# Nanobody variants against a phage XkdN-like protein

The target was a phage XkdN-like protein from Oscillospiraceae.

Target sequence: MNLTEMLLASDISEFSMPERELEIKRLSNLYRHPFVITFRAIRPDEEEEIQRDCMTITKDGVDLDSSRMKYSTAAKCILSPDIRNKELQKKFNAENHMELLKKMFLIGEVSAVYDQIQELSGYGKDKVEEIKNL

Starting nanobody, numbered sequentially like the target: EVQLVESGGGVVQPGGSLRLSCVASRIIIIRHPMAWYRQTPGNQRDWLATILRSGSAIYADSVKGRFTVSRDNAKNTVYLQMNSLRPEDTALYYCRDLFEDYWGQGTLVTVSS

Co-folded model of the target and the binder:
């Protein structure tokens, strides 16, 4: 059976986006319980949309809001806790999920989640390894 | 720390072509949108082209159709192919990492007969 036949025979529900967990030690210490977030890889169309939304193009140049890009990517990919939960937003006095994310996590914690999302999404060093003498 | 090194500049006659390279270290170039800029004496830096992580490119009107940005992920390098060069293309050309907001030192292109 070739790879195409193998893929056609597979259950597509098993071909889901990769997921990973990361412990936020500051919050684990605060609650005296493991605070472990769960997130998934970003889809290509999601990443392109976020990049466009964070990019400003003028006659004088191009700027990328990298902080907004990190937060938007994390917000898109975090599966747990559910930052879109309205009761949770109200508890933290947040008007939306982005404000909640900013209130719950330190910049360095979001940056670490972003880096993990990038690696999980195939942007790791191992994906850039050279292929010599095929 | 991010390091960007441009090369490939030089002196070329009008109508000629040059290919600039930007080799990156301390980053994986496919993770970051990258851009090319140039600066003429006495002026601010002008944006020329951006290559997105997807490989899609956006160009300034002044260079659209003449310049092409590309990248080689295996070599961690971004390129700027410049065709049909004109005297007004004479400038110091910079590579920029849009995500880390880091600039290279630049490579000089002189278009002169």
């Amino acid at each position: 059976m070739n790879l195409t036949e193998m893929l056609l025979a597979s259950d597509i529900s098993e071909f889901s986006m990769p997921e990973r967990e990361l412990e936020i030690k500051r919050l684990s210490n605060l609650y005296r319980h493991p605070f472990v977030i769960t997130f998934r890889a970003i889809r290509p169309d999601e990443e392109e949309e976020i990049q466009r939304d964070c990019m400003t193009i003028t006659k004088d140049g191009v700027d990328l809001d990298s902080s907004r890009m990190k937060y938007s990517t994390a917000a898109k990919c975090i599966l747990s806790p559910d930052i879109r939960n309205k009761e949770l937003q109200k508890k933290f006095n947040a008007e939306n999920h982005m404000e909640l994310l900013k209130k719950m996590f330190l910049i360095g914690e979001v940056s670490a989640v972003y880096d993990q999302i990038q690696e999980l999404s195939g942007y790791g060093k191992d994906k850039v390894e050279e292929i010599k003498n095929l | 720390e991010v390091q960007l090194v441009e090369s490939g500049g030089g002196v070329v006659q009008p109508g000629g072509s040059l290919r600039l390279s930007c080799v990156a270290s301390r980053i994986i170039i496919i993770r970051h949108p990258m851009a090319w800029y140039r600066q003429t004496p006495g002026n601010q830096r002008d944006w020329l082209a951006t290559i997105l992580r997807s490989g899609s490119a956006i160009y300034a009107d002044s260079v659209k159709g003449r310049f092409t940005v590309s990248r080689d992920n295996a070599k961690n390098t971004v390129y700027l192919q410049m065709n049909s060069l004109r005297p007004e293309d004479t400038a110091l050309y910079y590579c920029r990492d849009l995500f880390e907001d880091y600039w290279g030192q630049g490579t000089l292109v002189t278009v002169s007969s």

All structures and binding outcomes here were computed, and none was checked by experiment.

## 1. Positions 96 and 99

Predicted effect on affinity of R to N at position 96 with F to Y at position 99, both in CDR3: strongly detrimental. In the parent (the best design so far), R96 formed a salt bridge with target D63, and F99 lay against target L64, S66, M69, K70 and Y114. The variant could not be placed reliably. Either the lost charge or a hydroxyl added to a largely nonpolar site could have been responsible.

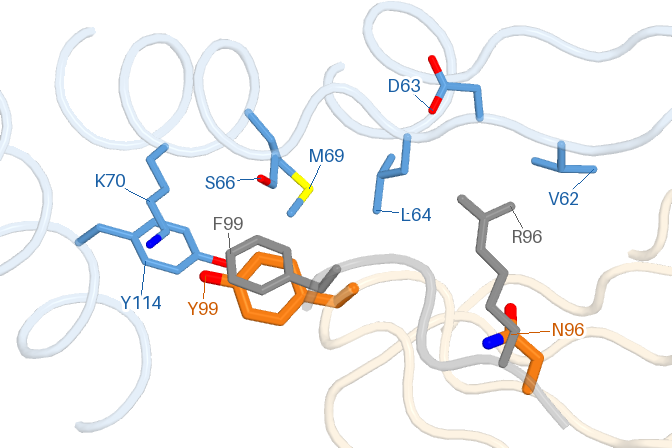
R to N at 96 and F to Y at 99 near target D63, L64 and Y114, with old side chains gray, new ones orange and target residues blue. Each close-up shows one of several predicted models, with close polar atoms joined by dashes; the discussion ignores those that don't recur across predictions.

## 2. Positions 33 and 53

P to Y at position 33 (CDR1) and R to P at position 53 (CDR2) were evaluated together, and the predicted effect on binding was strongly favorable. P33 had touched only target L64, whereas Y33 reached M55, L64 and M69 and hydrogen-bonded to Q51. P53 rested on target Y123, giving up the arginine's salt bridge to E47 and hydrogen bond to Y114. Wider nonpolar contact plausibly outweighed those losses, though neither edit was isolated. This variant became the parent.

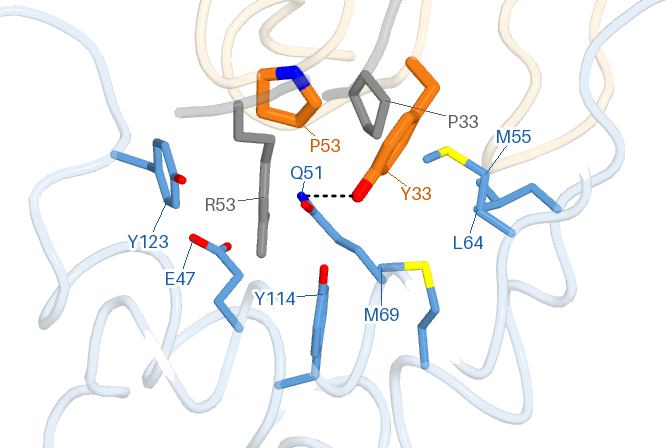
P to Y at 33 and R to P at 53, with target E47, Q51, M55 and Y123.

## 3. Positions 53 and 100

With P to N at position 53 and E to R at position 100 (CDR3), the binder was expected to grip the target far more loosely than the parent. N53 traded contact with target Y123 for hydrogen bonds to E47 and Q51. E100 had paired with target K70, and R100 put a positive charge beside that lysine. Turning attraction into repulsion was a likely contributor.

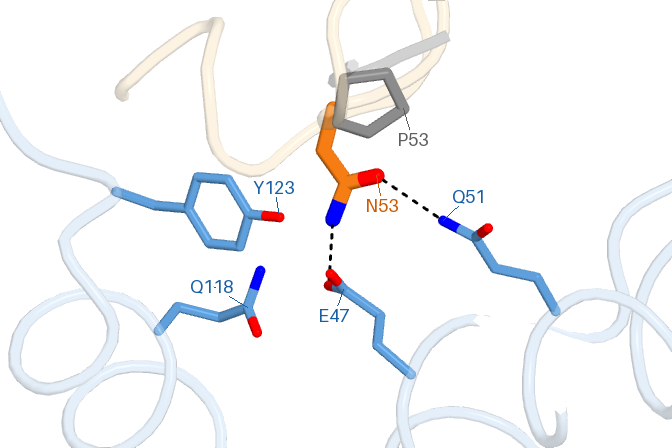
P to N at 53, with target E47, Q51 and Y123.

## 4. Positions 33 and 99

Expected effect on affinity of Y to F at position 33 with F to M at position 99: essentially none. F33 lost the hydrogen bond to target Q51 but packed against Q51, M55, L64 and M69. M99 kept all of the phenylalanine's contacts, including the backbone hydrogen bond to target S66, and binder R31 gained contact with target E119. Both sites seemed to accept a similar hydrophobic side chain, although opposing effects could have cancelled. The parent was kept.

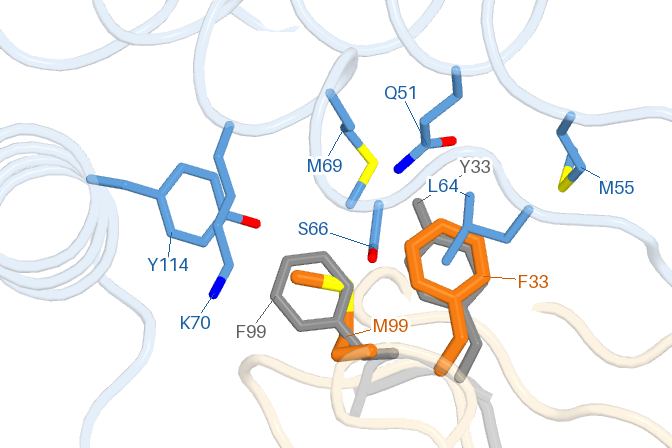
Y to F at 33 and F to M at 99, with target Q51, L64, M69 and Y114.

## 5. Positions 50 and 53

T to S at position 50 and P to F at position 53, both in CDR2, drew a strongly unfavorable binding prediction. T50 had touched target V62, and P53 target Y123, but the variant had no dependable binding mode. Serine removed a methyl group, while phenylalanine added bulk and released proline's backbone constraint; their effects could not be separated.

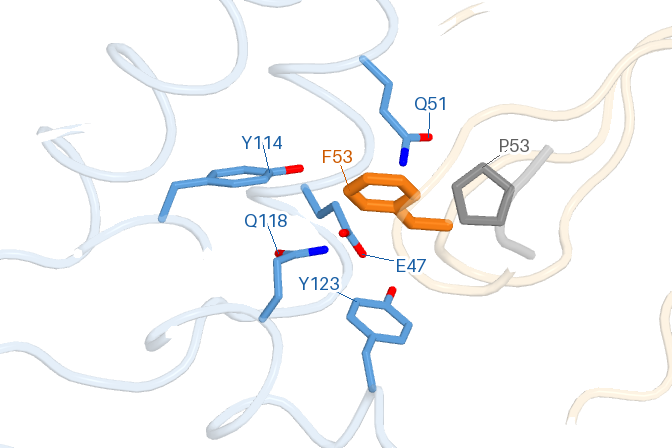
P to F at 53, with target E47, Q51 and Y123.

## 6. Position 33

After Y to A at position 33, the modelled grip was far looser than the parent's. No convincing complex emerged. Alanine could neither span target M55, L64 and M69 nor hydrogen-bond to Q51, so this single edit suggested that the tyrosine was an anchor.

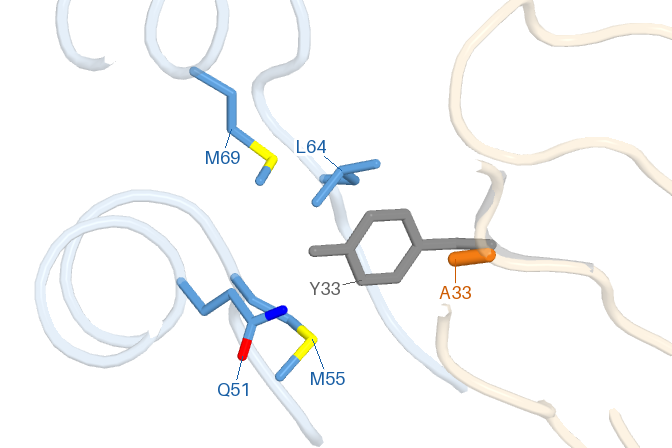
Y to A at 33, laid onto the parent's pose, with target Q51, M55, L64 and M69.

## 7. Positions 50 and 52

Predicted effect on affinity of T to S at position 50 with L to N at position 52 (CDR2): strongly detrimental. The original residues had covered target V62 and M55, respectively, and the variant's placement was uncertain. Both replacements offered less nonpolar surface, probably a poor match for these hydrophobic partners.

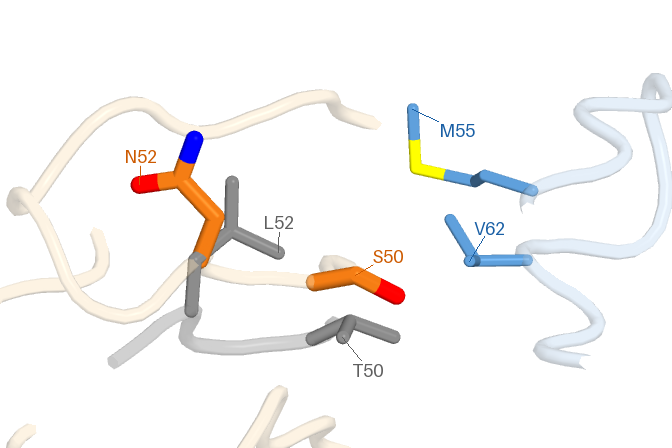
T to S at 50 and L to N at 52, with target M55 and V62.

## 8. Positions 58 and 99

For I to F at position 58 (CDR2) with F to K at position 99, the computed call on binding was strongly unfavorable. I58 had leaned on target I57, and F99 had sat among nonpolar groups beside target K70. No trustworthy pose remained. A lysine might have been repelled by K70, or the larger ring at 58 might have fitted badly.

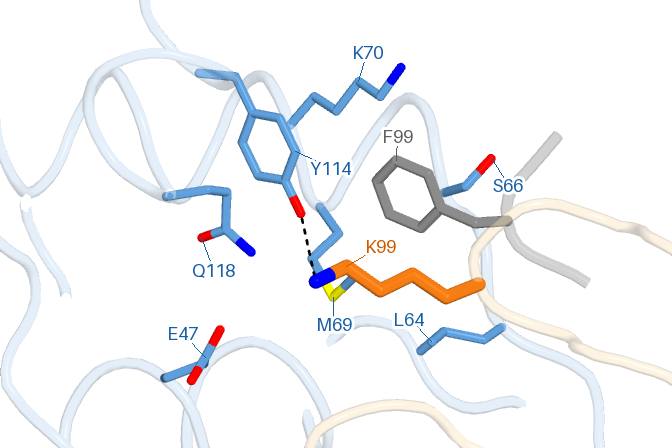
F to K at 99, with target L64, M69, K70 and Y114.

## 9. Positions 50 and 98

Once T to L at position 50 and L to Y at position 98 (CDR3) were made, the predicted hold was much weaker than the parent's. L50 still touched target V62. Y98 kept contact with target L64 but exchanged packing on V62 for a hydrogen bond to its backbone. Despite small gains at binder R31 and W47, F99 lost its backbone hydrogen bond to target S66, hinting that the added bulk had shifted CDR3.

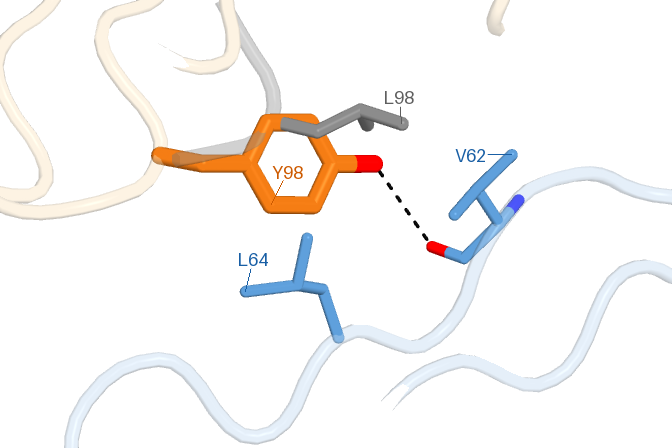
L to Y at 98, with target V62 and L64.

## 10. Position 33

Expected effect on affinity of Y to H at position 33: detrimental. H33 still reached target L64 and M69 but lost M55 and the hydrogen bond to Q51. The smaller, more polar ring apparently did only part of tyrosine's job, though more than alanine had.

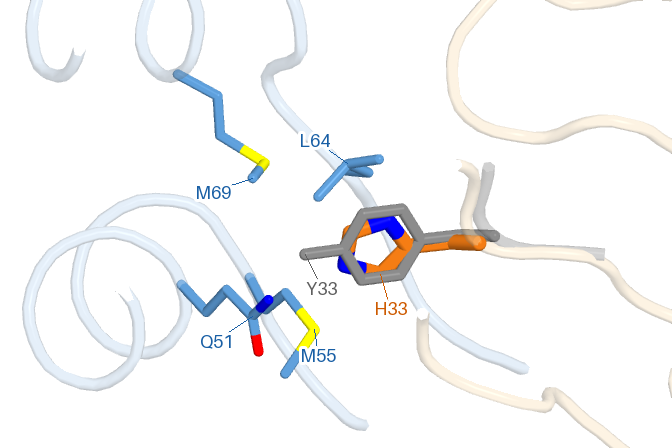
Y to H at 33, with target Q51, M55, L64 and M69.

## 11. Positions 31 and 53

R to F at position 31 (CDR1) with P to W at position 53 was predicted to be strongly unfavorable for binding. R31 had lain along target Q118 and Y123, whereas F31 found no lasting partner. W53 went beyond the proline's contact with target Y123, adding packing on E47 and Q51 and hydrogen bonds to E47 and Y123. These additions may not have repaid the loss of arginine, or may themselves have strained the fit.

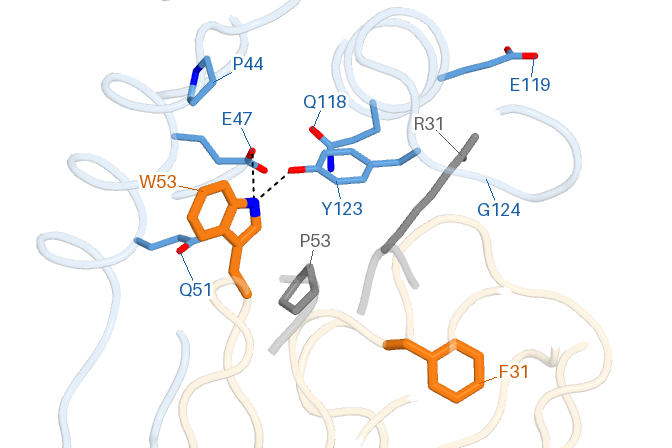
R to F at 31 and P to W at 53, with target E47, Q51, Q118 and Y123.

## 12. Positions 98 and 99

With L to F at position 98 and F to I at position 99, the binder was expected to hold on far more loosely than the parent. The original pair had covered target V62, L64 and the site beside Y114; the new pair yielded no reliable complex. Both replacements were hydrophobic, so shape was the likelier problem, whether the ring at 98 or the branch near the backbone at 99.

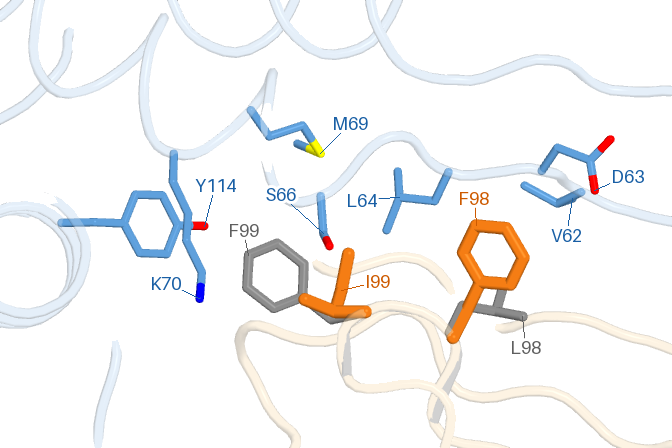
L to F at 98 and F to I at 99, laid onto the parent's pose, with target V62, L64 and Y114.

## 13. Positions 30 and 52

Predicted effect on affinity of I to G at position 30 (CDR1) with L to Y at position 52: beneficial. I30 had packed against target Y123, while G30 only grazed Y123 and G124. Y52 kept the leucine's contact with target M55 and added Q51. Binder R31 gained a salt bridge to target E119, and framework N73 met target G124. Glycine may have let CDR1 settle closer, or the wider ring may have supplied the gain. Both edits entered the parent.

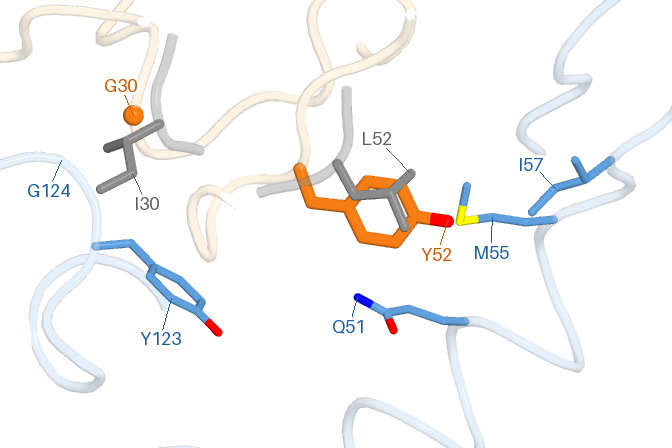
I to G at 30 and L to Y at 52, with target Q51, M55, Y123 and G124.

## 14. Positions 30 and 100

G to A at position 30 and E to G at position 100 were evaluated together, and the binding forecast was strongly unfavorable. The variant could not be positioned with confidence. G100 removed the salt bridge to target K70, making this the second setback that involved losing E100. Alanine could also have disturbed the turn of CDR1 near target Y123.

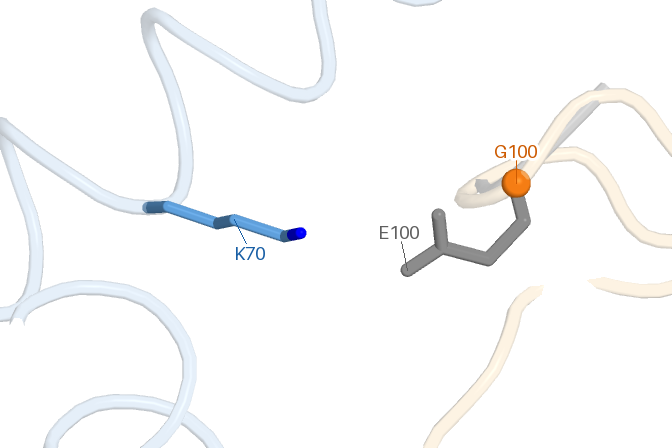
E to G at 100, laid onto the parent's pose, with target K70.

## 15. Position 99

After F to L at position 99, the modelled grip was tighter than the parent's. L99 gave up target M69 and K70 but kept L64, S66, Y114 and the backbone hydrogen bond to S66. Binder R31 gained a salt bridge to target D115 and a backbone hydrogen bond to Q118, and binder L98 picked up target L64. The smaller side chain perhaps let the whole binder seat better. This variant became the parent.

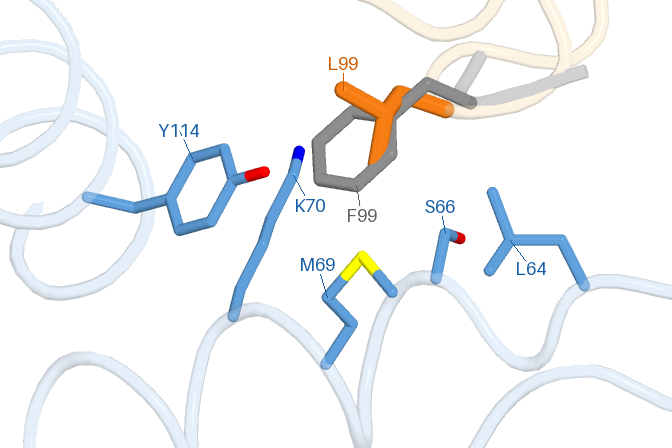
F to L at 99, with target L64, S66, M69, K70 and Y114.

## 16. Position 99

Expected effect on affinity of L to R at position 99: detrimental. R99 kept the backbone hydrogen bond to target S66 and contact with Y114, but left L64 and brought its charge close to K70. It formed a salt bridge with target D115 while binder R31 lost its own, so the new pairing appeared merely to replace an existing one, at the cost of repulsion and nonpolar contact.

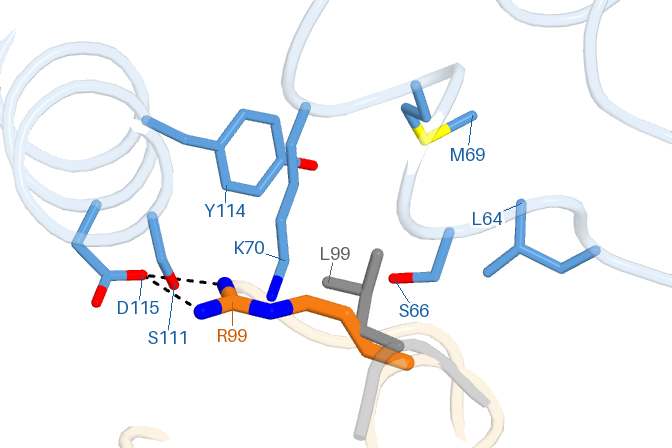
L to R at 99, with target L64, K70, Y114 and D115.

## 17. Positions 33 and 52

For Y to F at position 33 with Y to I at position 52, the computed call on binding was strongly unfavorable. F33 kept its packing but lost the hydrogen bond to target Q51. I52 left Q51 and only brushed target M55, and binder R31 lost its salt bridges to target D115 and E119. Because F33 had been tolerated in variant 4, suspicion fell more on I52, although that earlier background differed.

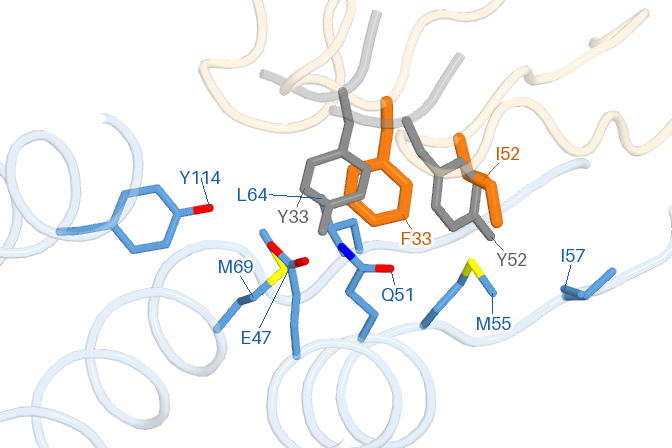
Y to F at 33 and Y to I at 52, with target Q51, M55, L64 and M69.

## 18. Positions 58 and 98

With I to V at position 58 and L to N at position 98, the predicted hold was looser than the parent's. The shorter V58 barely reached target I57. N98 replaced packing on target V62 and L64 with a hydrogen bond to the V62 backbone. Binder W47 also lost target V62, and binder Y52 lost target Q51. Thinner coverage of this hydrophobic stretch was a plausible cause.

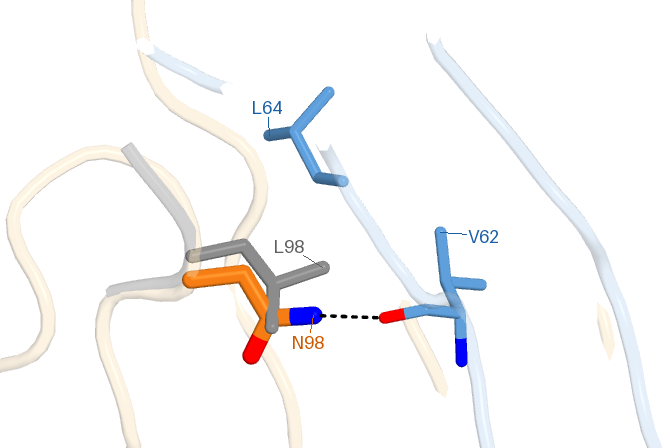
L to N at 98, with target V62 and L64.

## The resulting design

Variant 15 was the best overall, with a confidently modelled interface and far better predicted binding than the start. It carried I to G at 30, P to Y at 33, L to Y at 52, R to P at 53 and F to L at 99.

Final sequence: EVQLVESGGGVVQPGGSLRLSCVASRIIIGRHYMAWYRQTPGNQRDWLATIYPSGSAIYADSVKGRFTVSRDNAKNTVYLQMNSLRPEDTALYYCRDLLEDYWGQGTLVTVSS

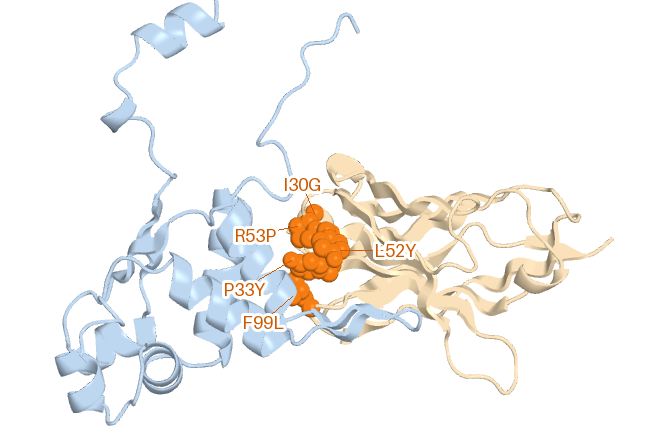
The final complex, with the target pale blue, the binder pale orange and side chains that differ from the start as orange spheres.

## What the predictions favor

The predictions favored covering the target's hydrophobic patch, from M55 and I57 through V62, L64 and M69, with well-fitted side chains. The clearest evidence was for a large aromatic at binder position 33, where tyrosine also bonded to target Q51, and for leucine at 99, against target L64 and Y114. Paired edits supported tyrosine at 52 and keeping T50, I58 and L98, while framework W47 lay against target D60 to V62.

Around that patch, the favored design matched charges: binder R31 with target D115 and E119, and binder E100 with target K70. Compact G30 and P53 sat near target Y123, though neither was tested alone.

The changes to avoid were smaller side chains at 33 and positive charge at 99 and, less certainly, positive charge at 100, aromatic bulk at 53 or 98, and loss of R31. Extra hydrogen bonds or salt bridges did not improve predicted binding in variants that also gave up established contacts, unless nonpolar coverage or the wider fit improved with them.